A binder for this site on a MoaF-related domain-containing protein from the Rhizobium/Agrobacterium group has to satisfy two kinds of chemistry at once: aromatic and aliphatic side chains that can be shielded from water, and backbone groups that need hydrogen-bond partners. Nothing here has been tested at the bench; structures and outcomes alike are computed.

Target sequence: MFHVDFAPDGKTLRWADASAEDFDAVAHMENYSATFIRPHVFWVTWKEADGTTVTHVEDFETGYVYASITQPDLTFVPPRVR

Starting minibinder, 83 residues: MEVTEKEIKRAARRVLKEEGIEPAGDLKGPMFIQSPDLPQFVVFFEDKKGRYWYLRFAVDENKNATLLDLEMMRNPYSLSVIN

Predicted complex (target, then binder):
């Protein structure tokens, strides 16, 4: 489970594990791009400082986020279909 | 984007008054949405009944905000990641 906070600048987001007691102390800050797919469904992407790339399909109707991740060593972690 | 933030949130509060939806606290965002047409912005909030919502606006060159959708959503602070 994760918590995401879109900053008022429209350019950055912060995220952490939803169980984190001190979000501001542990949150990761990313420069994101977002695209609208359809009501409730957004395509959000960013690159992390270590070279990790992240693609999220965020569905606010269900509360599921489908994530595709490429790690700095090029290991690919695809979303799991359930 | 400070001016755009204030304008989007002002437009959101106007819509919420018209819809009879009372925010419990501050409006969050805006999340910027890239679009081939007009730039879009998403504002998030929790209402006084514990429901979560977002509003999505298009903003034209004259800074007029047009509501594109207003949707109830799952708790955005507890999203389940599938990977």
């Amino acid at each position: 489970m994760f918590h995401v906070d879109f900053a008022p600048d429209g350019k950055t987001l912060r995220w952490a594990d939803a169980s984190a007691e001190d979000f501001d102390a542990v949150a990761h800050m990313e420069n994101y791009s977002a695209t609208f797919i359809r009501p409730h469904v957004f395509w959000v992407t960013w690159k992390e400082a270590d070279g990790t790339t992240v693609t999220h399909v965020e569905d606010f109707e269900t509360g599921y986020v489908y994530a595709s991740i490429t790690q700095p060593d090029l290991t690919f972690v695809p979303p799991r279909v359930r | 984007m400070e001016v755009t933030e204030k304008e989007i949130k002002r437009a959101a509060r106007r819509v919420l008054k018209e819809e009879g939806i009372e925010p419990a606290g501050d409006l969050k965002g805006p999340m910027f949405i890239q679009s081939p047409d007009l730039p879009q912005f998403v504002v998030f909030f929790e209402d006084k009944k514990g429901r979560y919502w977002y509003l999505r606006f298009a903003v034209d060159e004259n800074k007029n905000a047009t509501l594109l959708d207003l949707e109830m959503m799952r708790n955005p602070y507890s999203l389940s990641v599938i990977n």

At the start, the binder's first four strands cover a surface that includes target Phe6, Phe36, Phe42 and Phe60, while its fifth strand pairs with the backbone of target Phe2, Gly63, Val65 and Ala67. Every change is made in the binder, and each trial is judged against the running best.

Trial 1 puts glutamate in place of Met1, aspartate in place of Glu71 and leucine in place of Arg74: predicted affinity is sharply down. On the fourth strand, Leu74 keeps the backbone pairing with target Phe60 but loses the hydrogen bond to the backbone of target Glu61. Asp71 still meets target His40, while residue 1 moves from target Asp9 and Gly10 to Lys11. The missing bond may contribute, and the starting design stays the running best.

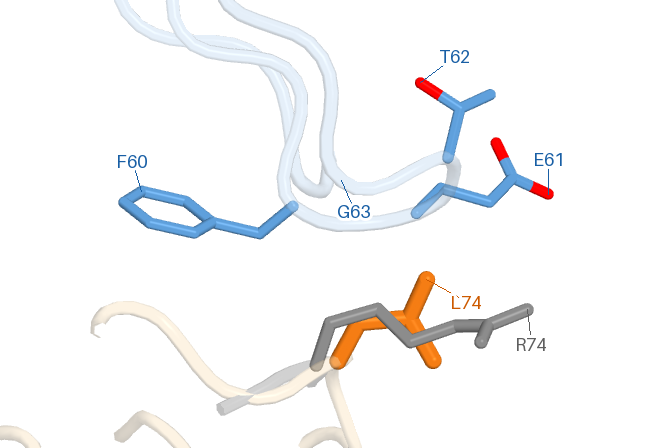
Leucine in place of Arg74 near target Phe60, Glu61, Thr62 and Gly63, with the old side chain gray, the new one orange and target residues blue. These views use one predicted model apiece and draw its polar contacts as dashes; a bond that most other predictions lack is treated as absent in the text.

Taken on its own, trial 2's pair of lysine in place of Arg56 and alanine in place of Val81 is predicted to disfavor binding. Lysine keeps the charge on the third strand and still reaches target Phe36, but no longer Phe42. Alanine gives up valine's contact with target Phe2. Both changes plausibly leave aromatic surface less well covered.

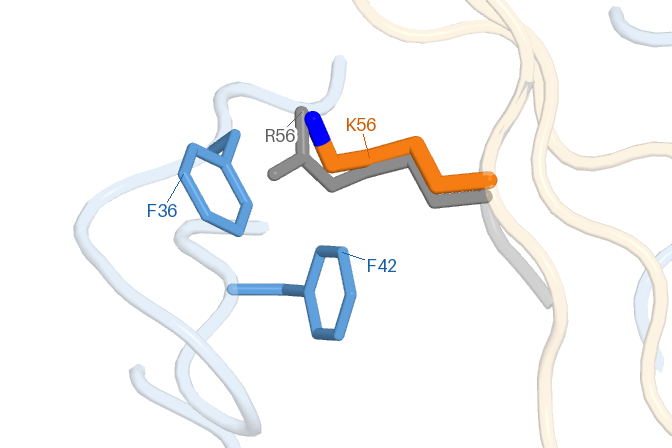
Lysine in place of Arg56, beside target Phe36 and Phe42.

Once trial 3 puts tyrosine in place of Phe32 and leucine in place of Gln40, the binder is expected to hold the target more loosely. Tyr32 repeats phenylalanine's contacts with target Gly10 and Tyr32, and Leu40 loses only a glancing approach to target Phe36. These contacts do not explain the decline.

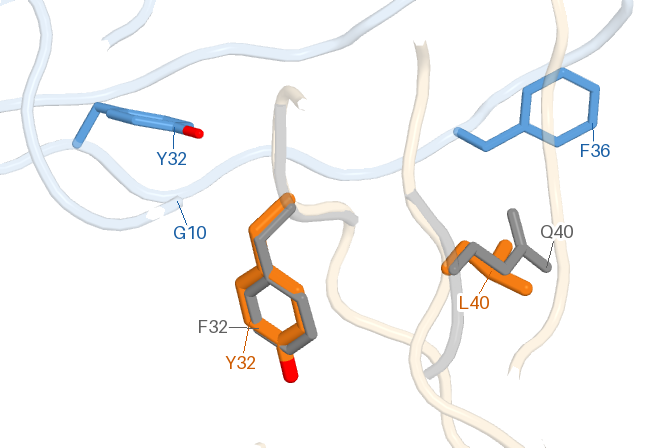
Tyrosine in place of Phe32 and leucine in place of Gln40, with target Gly10, Tyr32 and Phe36.

Trial 4 has histidine in place of Phe44 and alanine in place of Ser78; all told, its modelled binding is weaker. Phe44, on the second strand, lies against target Phe6 and Phe60, whereas the smaller, more polar histidine finds no lasting partner. Ala78 only grazes target Met1 and Phe2. Lost aromatic packing is a reasonable explanation.

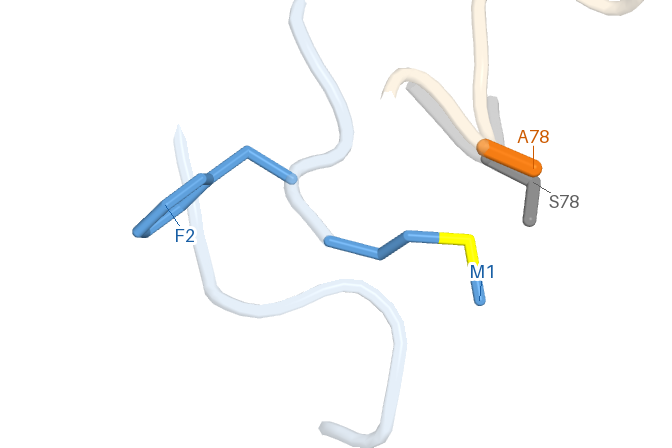
Alanine in place of Ser78, beside target Met1 and Phe2.

Within the binding region, trial 5's tryptophan in place of Arg56, glycine in place of Asp69 and proline in place of Met73 strongly disfavor predicted binding. Tryptophan adds contact with target Pro39, but proline loses most of methionine's hold on target Phe60, and binder Met31 leaves target Ala34 and Phe42. Glycine and proline generally suit strands poorly and may unsettle the fourth.

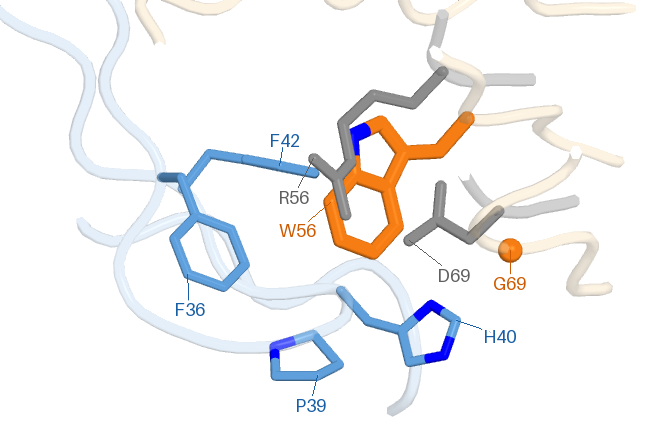
Tryptophan in place of Arg56 and glycine in place of Asp69, with target Phe36, Pro39, His40 and Phe42.

Trial 6 puts tyrosine in place of Met1, asparagine in place of Arg74 and glutamate in place of Asn83: computed affinity is down. Asn74 preserves the hydrogen bonds but not the packing against target Thr62 and Gly63, suggesting that side-chain length matters here. Both chain ends also loosen, with Tyr1 leaving target Asp9 and Gly10, and Glu83 leaving target Ala67 and Arg80.

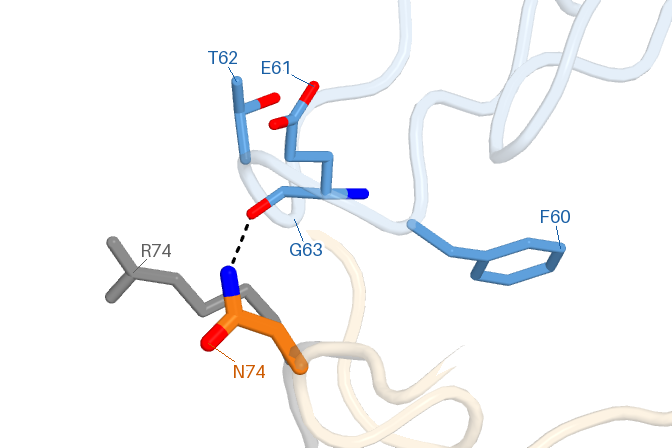
Asparagine in place of Arg74, beside target Phe60, Glu61, Thr62 and Gly63.

Taken as a pair, lysine in place of Glu5 and asparagine in place of Ser78 appear to disfavor modelled binding in trial 7. The charge reversal in the first helix leaves only a faint contact with target Pro8, and Asn78 merely brushes target Met1, where serine rests. Binder Asn83 also loses its hydrogen bond to target Arg80, so several small losses may be adding up.

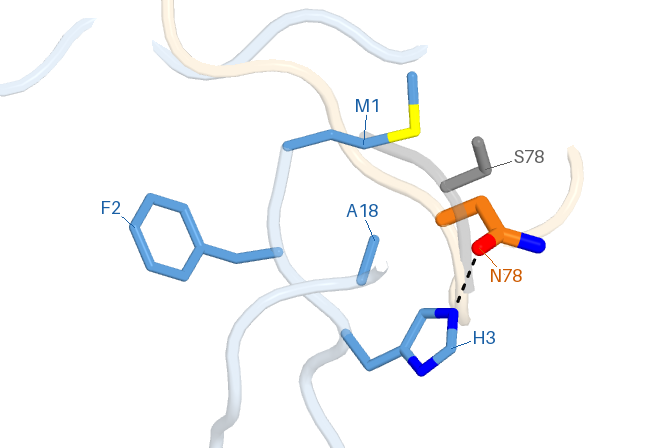
Asparagine in place of Ser78, with target Met1, Phe2, His3 and Ala18.

Once the binder carries valine in place of Ile33 and tryptophan in place of Arg56, in trial 8, it is predicted to bind far more loosely. Both original residues lie against target Phe36 and Phe42. Shrinking one while enlarging the other may spoil a shared fit, but the variant cannot be placed reliably on the target, so its contacts are unknown.

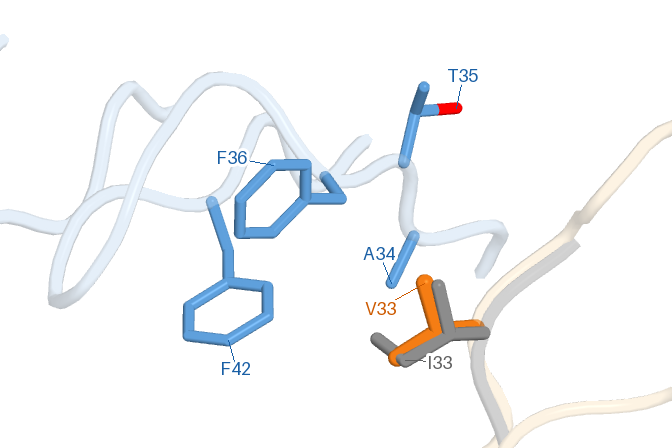
Valine in place of Ile33, with target Ala34, Thr35, Phe36 and Phe42.

Trial 9 has isoleucine in place of Arg56, alanine in place of Pro76 and phenylalanine in place of Leu79; overall, expected binding is much weaker. Ile56 retains arginine's partners, and position 76 has little contact to lose. Leu79, however, nests among target Phe2, Phe60, Gly63 and Val65, while phenylalanine only skims the area and loses the backbone pairing with target Phe2. The ring probably fits this space poorly.

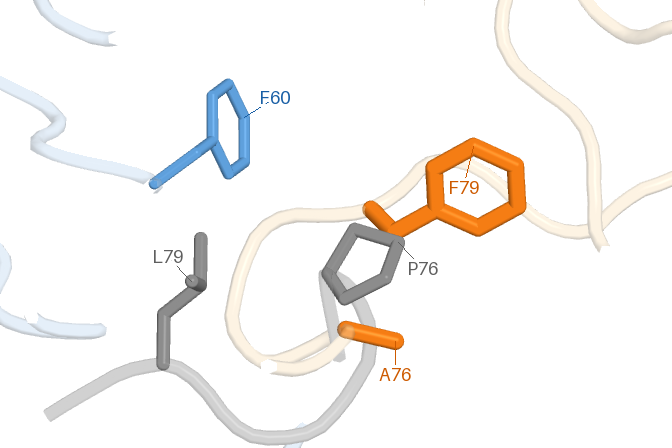
Phenylalanine in place of Leu79 and alanine in place of Pro76 near target Phe60, with the old binder laid onto the new pose.

At the binding surface, trial 10's methionine in place of Glu5 and tyrosine in place of Phe44 favor predicted binding. Met5 meets target Pro8, as glutamate does. Tyr44 gives up target Phe60 but stays against target Phe6 and hydrogen-bonds to its backbone, plausibly because it offers a hydroxyl on a full-sized ring. Elsewhere, binder Lys28 gains a salt bridge with target Asp5, and binder Pro76 a backbone bond with target Val4. Neither change is tested alone, and both enter the running best.

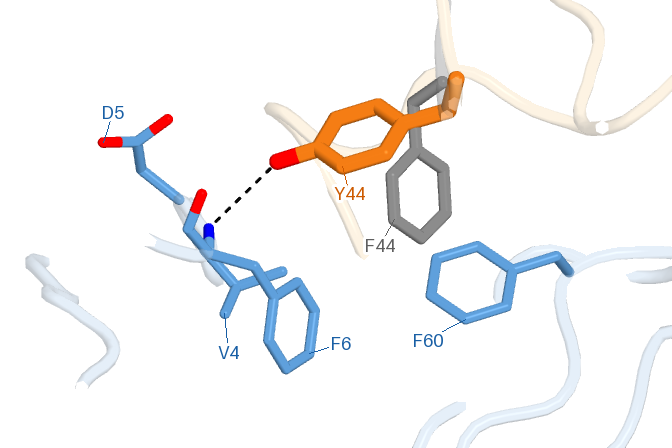
Tyrosine in place of Phe44, with target Val4, Asp5, Phe6 and Phe60.

Trial 11 puts leucine in place of Val81 and alanine in place of Ile82: predicted affinity falls steeply. Ile82 covers target Tyr64, Tyr66 and Arg80 and pairs with target Val65 and Ala67; alanine keeps none of this. Leu81 moves from target Phe2 to His56 and Ala67 as the binder shifts position. The fifth strand seems to lose a hydrophobic anchor.

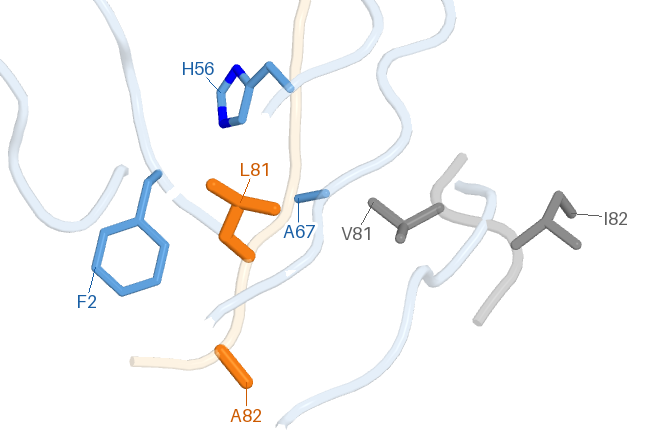
Alanine in place of Ile82 and leucine in place of Val81 near target Phe2, His56 and Ala67, with the old binder laid onto the new pose.

Taken together, trial 12's valine in place of Ile33, histidine in place of Arg74 and arginine in place of Leu79 are computed to disfavor binding heavily. Val33 keeps isoleucine's partners, while His74 loses the bond to the backbone of target Glu61. Arg79 forms a salt bridge with target Glu58 but parts from target Phe2. That bridge may not repay the cost of putting a charge among nonpolar residues.

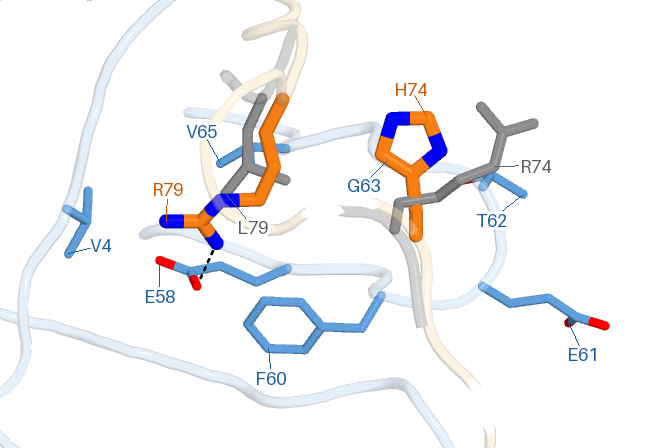
Arginine in place of Leu79 and histidine in place of Arg74, with target Val4, Glu58, Phe60 through Gly63, and Val65.

Once trial 13 puts valine in place of Met31 and asparagine in place of Ser80, modelled binding becomes much looser. Asn80 preserves serine's contacts, which run largely through the backbone. On the first strand, Val31 still touches target Phe6 and Tyr32 but falls short of Ala34 and Phe42, which suggests that methionine's reach is useful. The salt bridge to target Asp5 and the backbone bond to target Val4 also disappear.

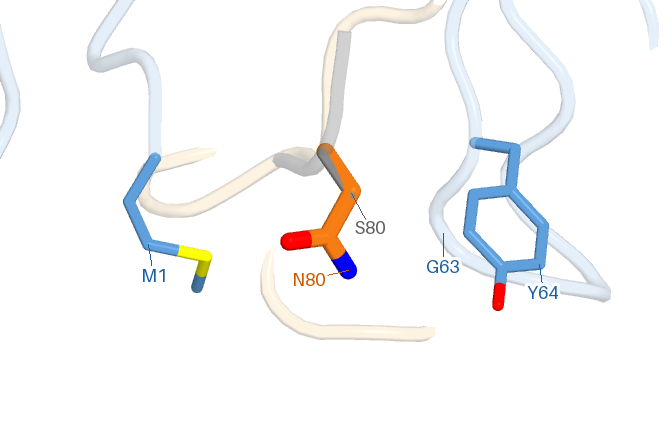
Asparagine in place of Ser80, beside target Met1, Gly63 and Tyr64.

Trial 14 has proline in place of Gln34, asparagine in place of Glu71 and leucine in place of Ile82; all told, it is predicted to bind more strongly. Leu82 keeps target Tyr64, Tyr66 and Arg80 covered, adds target Arg82, and moves a backbone bond from target Ala67 to Arg80. Asn71 stays against target His40, while Pro34, lacking an amide hydrogen, forfeits the backbone bond to target Ala34. A better-seated fifth strand could outweigh that loss, though no change is isolated. All three join the running best.

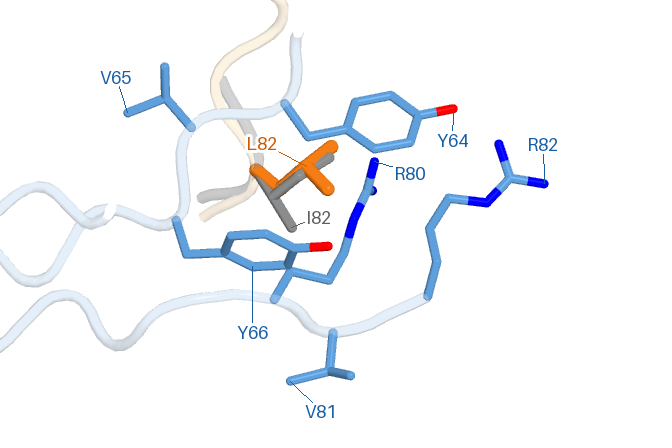
Leucine in place of Ile82, with target Tyr64, Val65, Tyr66, Arg80, Val81 and Arg82.

Within the interface, trial 15's arginine in place of Phe32, phenylalanine in place of Tyr44 and phenylalanine in place of Tyr77 greatly disfavor computed binding. Arg32 keeps the same partners, and Phe44 loses the bond to the backbone of target Phe6. Phe77 leaves target His3 for Val4, Phe6, Val44, Glu58 and Phe60, while its loop loses backbone bonds to target Phe2 and Val4. The extra packing apparently comes at the expense of hydrogen bonding.

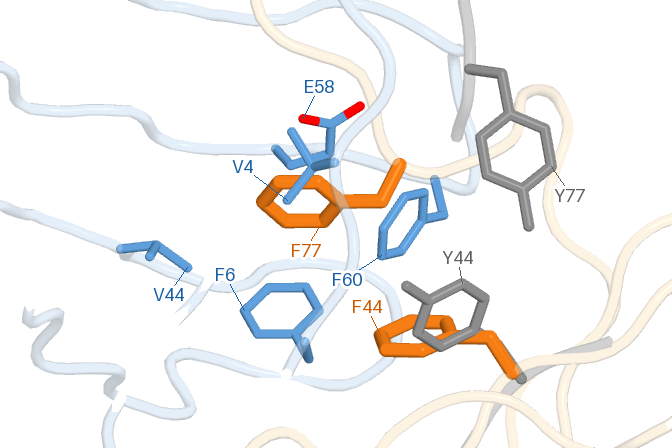
Phenylalanine in place of both Tyr77 and Tyr44 near target Val4, Phe6, Val44, Glu58 and Phe60, with the old binder laid onto the new pose.

Trial 16 puts tyrosine in place of Pro30, phenylalanine in place of Ile33 and methionine in place of Val42: expected affinity drops sharply. Tyr30 adds target Ala7 and Met42 adds target Phe60, but Phe33 loses target Phe36, and binder Tyr44 separates from target Phe6. Three larger side chains may crowd a face that already fits closely.

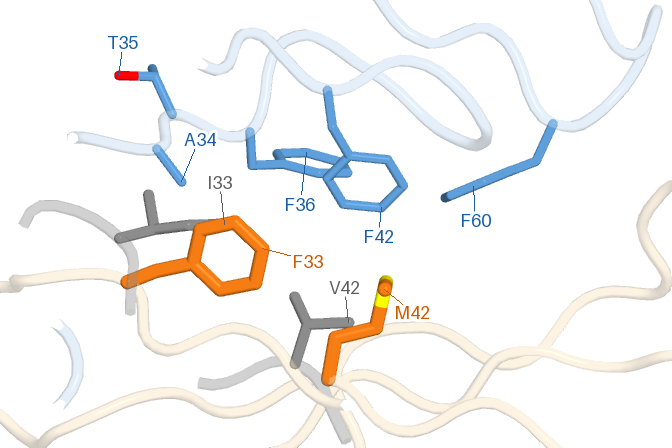
Phenylalanine in place of Ile33 and methionine in place of Val42, with target Ala34, Thr35, Phe36, Phe42 and Phe60.

As a set, trial 17's isoleucine in place of Asp69, glutamate in place of Asn71 and methionine in place of Leu79 are predicted to disfavor binding severely. Ile69 settles against target Pro39 and Glu71 hydrogen-bonds to target His40, yet Met79 makes no stable contact and the binder sits differently. Hydrophobicity alone seems insufficient at position 79, where leucine's branched shape may matter.

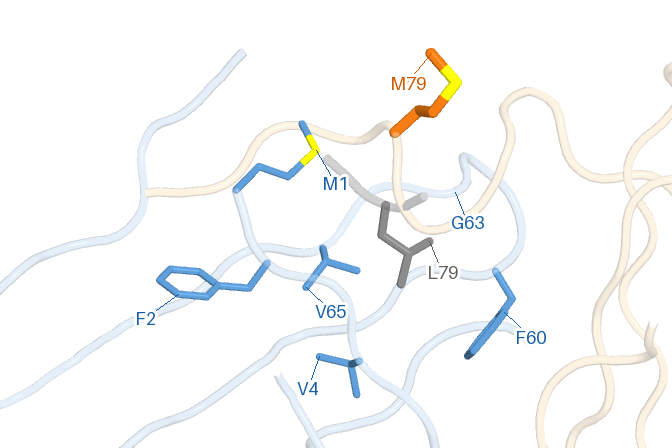
Methionine in place of Leu79, with target Met1, Phe2, Val4, Phe60, Gly63 and Val65.

Once trial 18 puts aspartate in place of Pro30, glutamate in place of Tyr54 and leucine in place of Arg56, the binder is expected to hold far more loosely. In the running best, Pro30 rests on target Pro8, Arg56 on target Phe36, and Tyr54 on target Phe42 and His40, whose backbone it also hydrogen-bonds. Carboxylates probably suit these surfaces poorly, but no trustworthy complex emerges to show it.

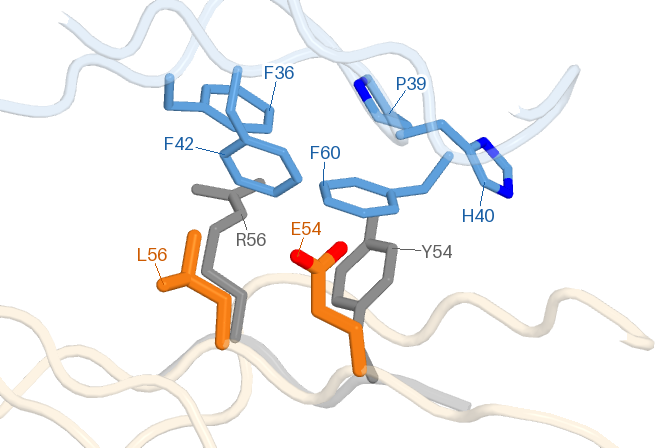
Glutamate in place of Tyr54 and leucine in place of Arg56 near target Phe36, Pro39, His40, Phe42 and Phe60, with the variant laid onto the earlier design's pose.

Trial 19 has glutamate in place of Val42, histidine in place of Asn71 and glutamine in place of Tyr77; altogether, predicted binding is far weaker. The replaced residues contact target Phe42, His40 and His3, respectively. Burying a charge against target Phe42 is a plausible cause, although the variant's placement is too uncertain for its contacts to be read.

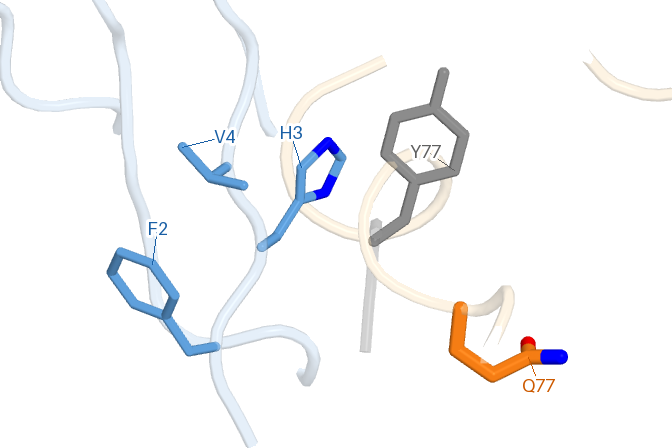
Glutamine in place of Tyr77 near target Phe2, His3 and Val4, with the variant laid onto the earlier design's pose.

The best design overall comes from trial 14 and carries Met5, Pro34, Tyr44, Asn71 and Leu82. Its interface is modelled with confidence, and it is predicted to bind far better than the starting design.

Final sequence: MEVTMKEIKRAARRVLKEEGIEPAGDLKGPMFIPSPDLPQFVVYFEDKKGRYWYLRFAVDENKNATLLDLNMMRNPYSLSVLN

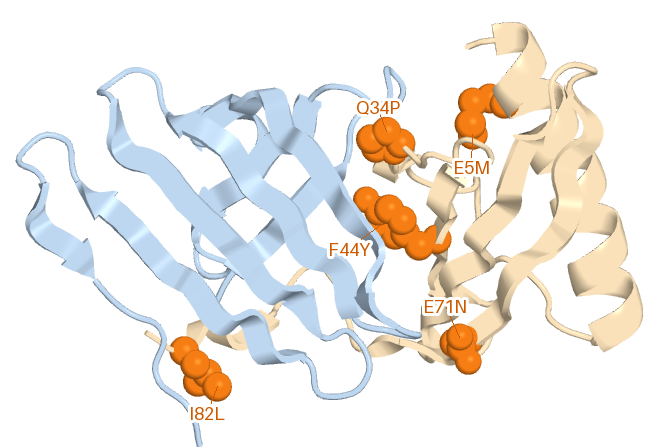
The whole final complex, with the target pale blue, the binder pale orange and side chains that differ from the start as orange spheres.

The predictions favor closely fitted hydrophobic side chains combined with intact backbone pairing, though every trial combines changes, so preferences at single positions are inferences. Over target Phe6, Phe36 and Phe42, they favor a long Met31, a branched Ile33, a small nonpolar Val42 and a retained Arg56. Binder Tyr44 and Tyr54 each supply a ring for packing and a hydrogen bond to the target backbone. Farther along, they favor arginine at 74 beside the target's Phe60 loop, tyrosine at 77 against target His3, leucine at 79 between target Phe2 and Phe60, and a large aliphatic residue such as leucine at 82 over target Tyr64 and Tyr66. They argue against trimming these anchors, adding bulk or charge to the hydrophobic face, putting glycine and proline into the fourth strand, or gaining side-chain contacts at the cost of backbone bonds to target Phe2 and Val4.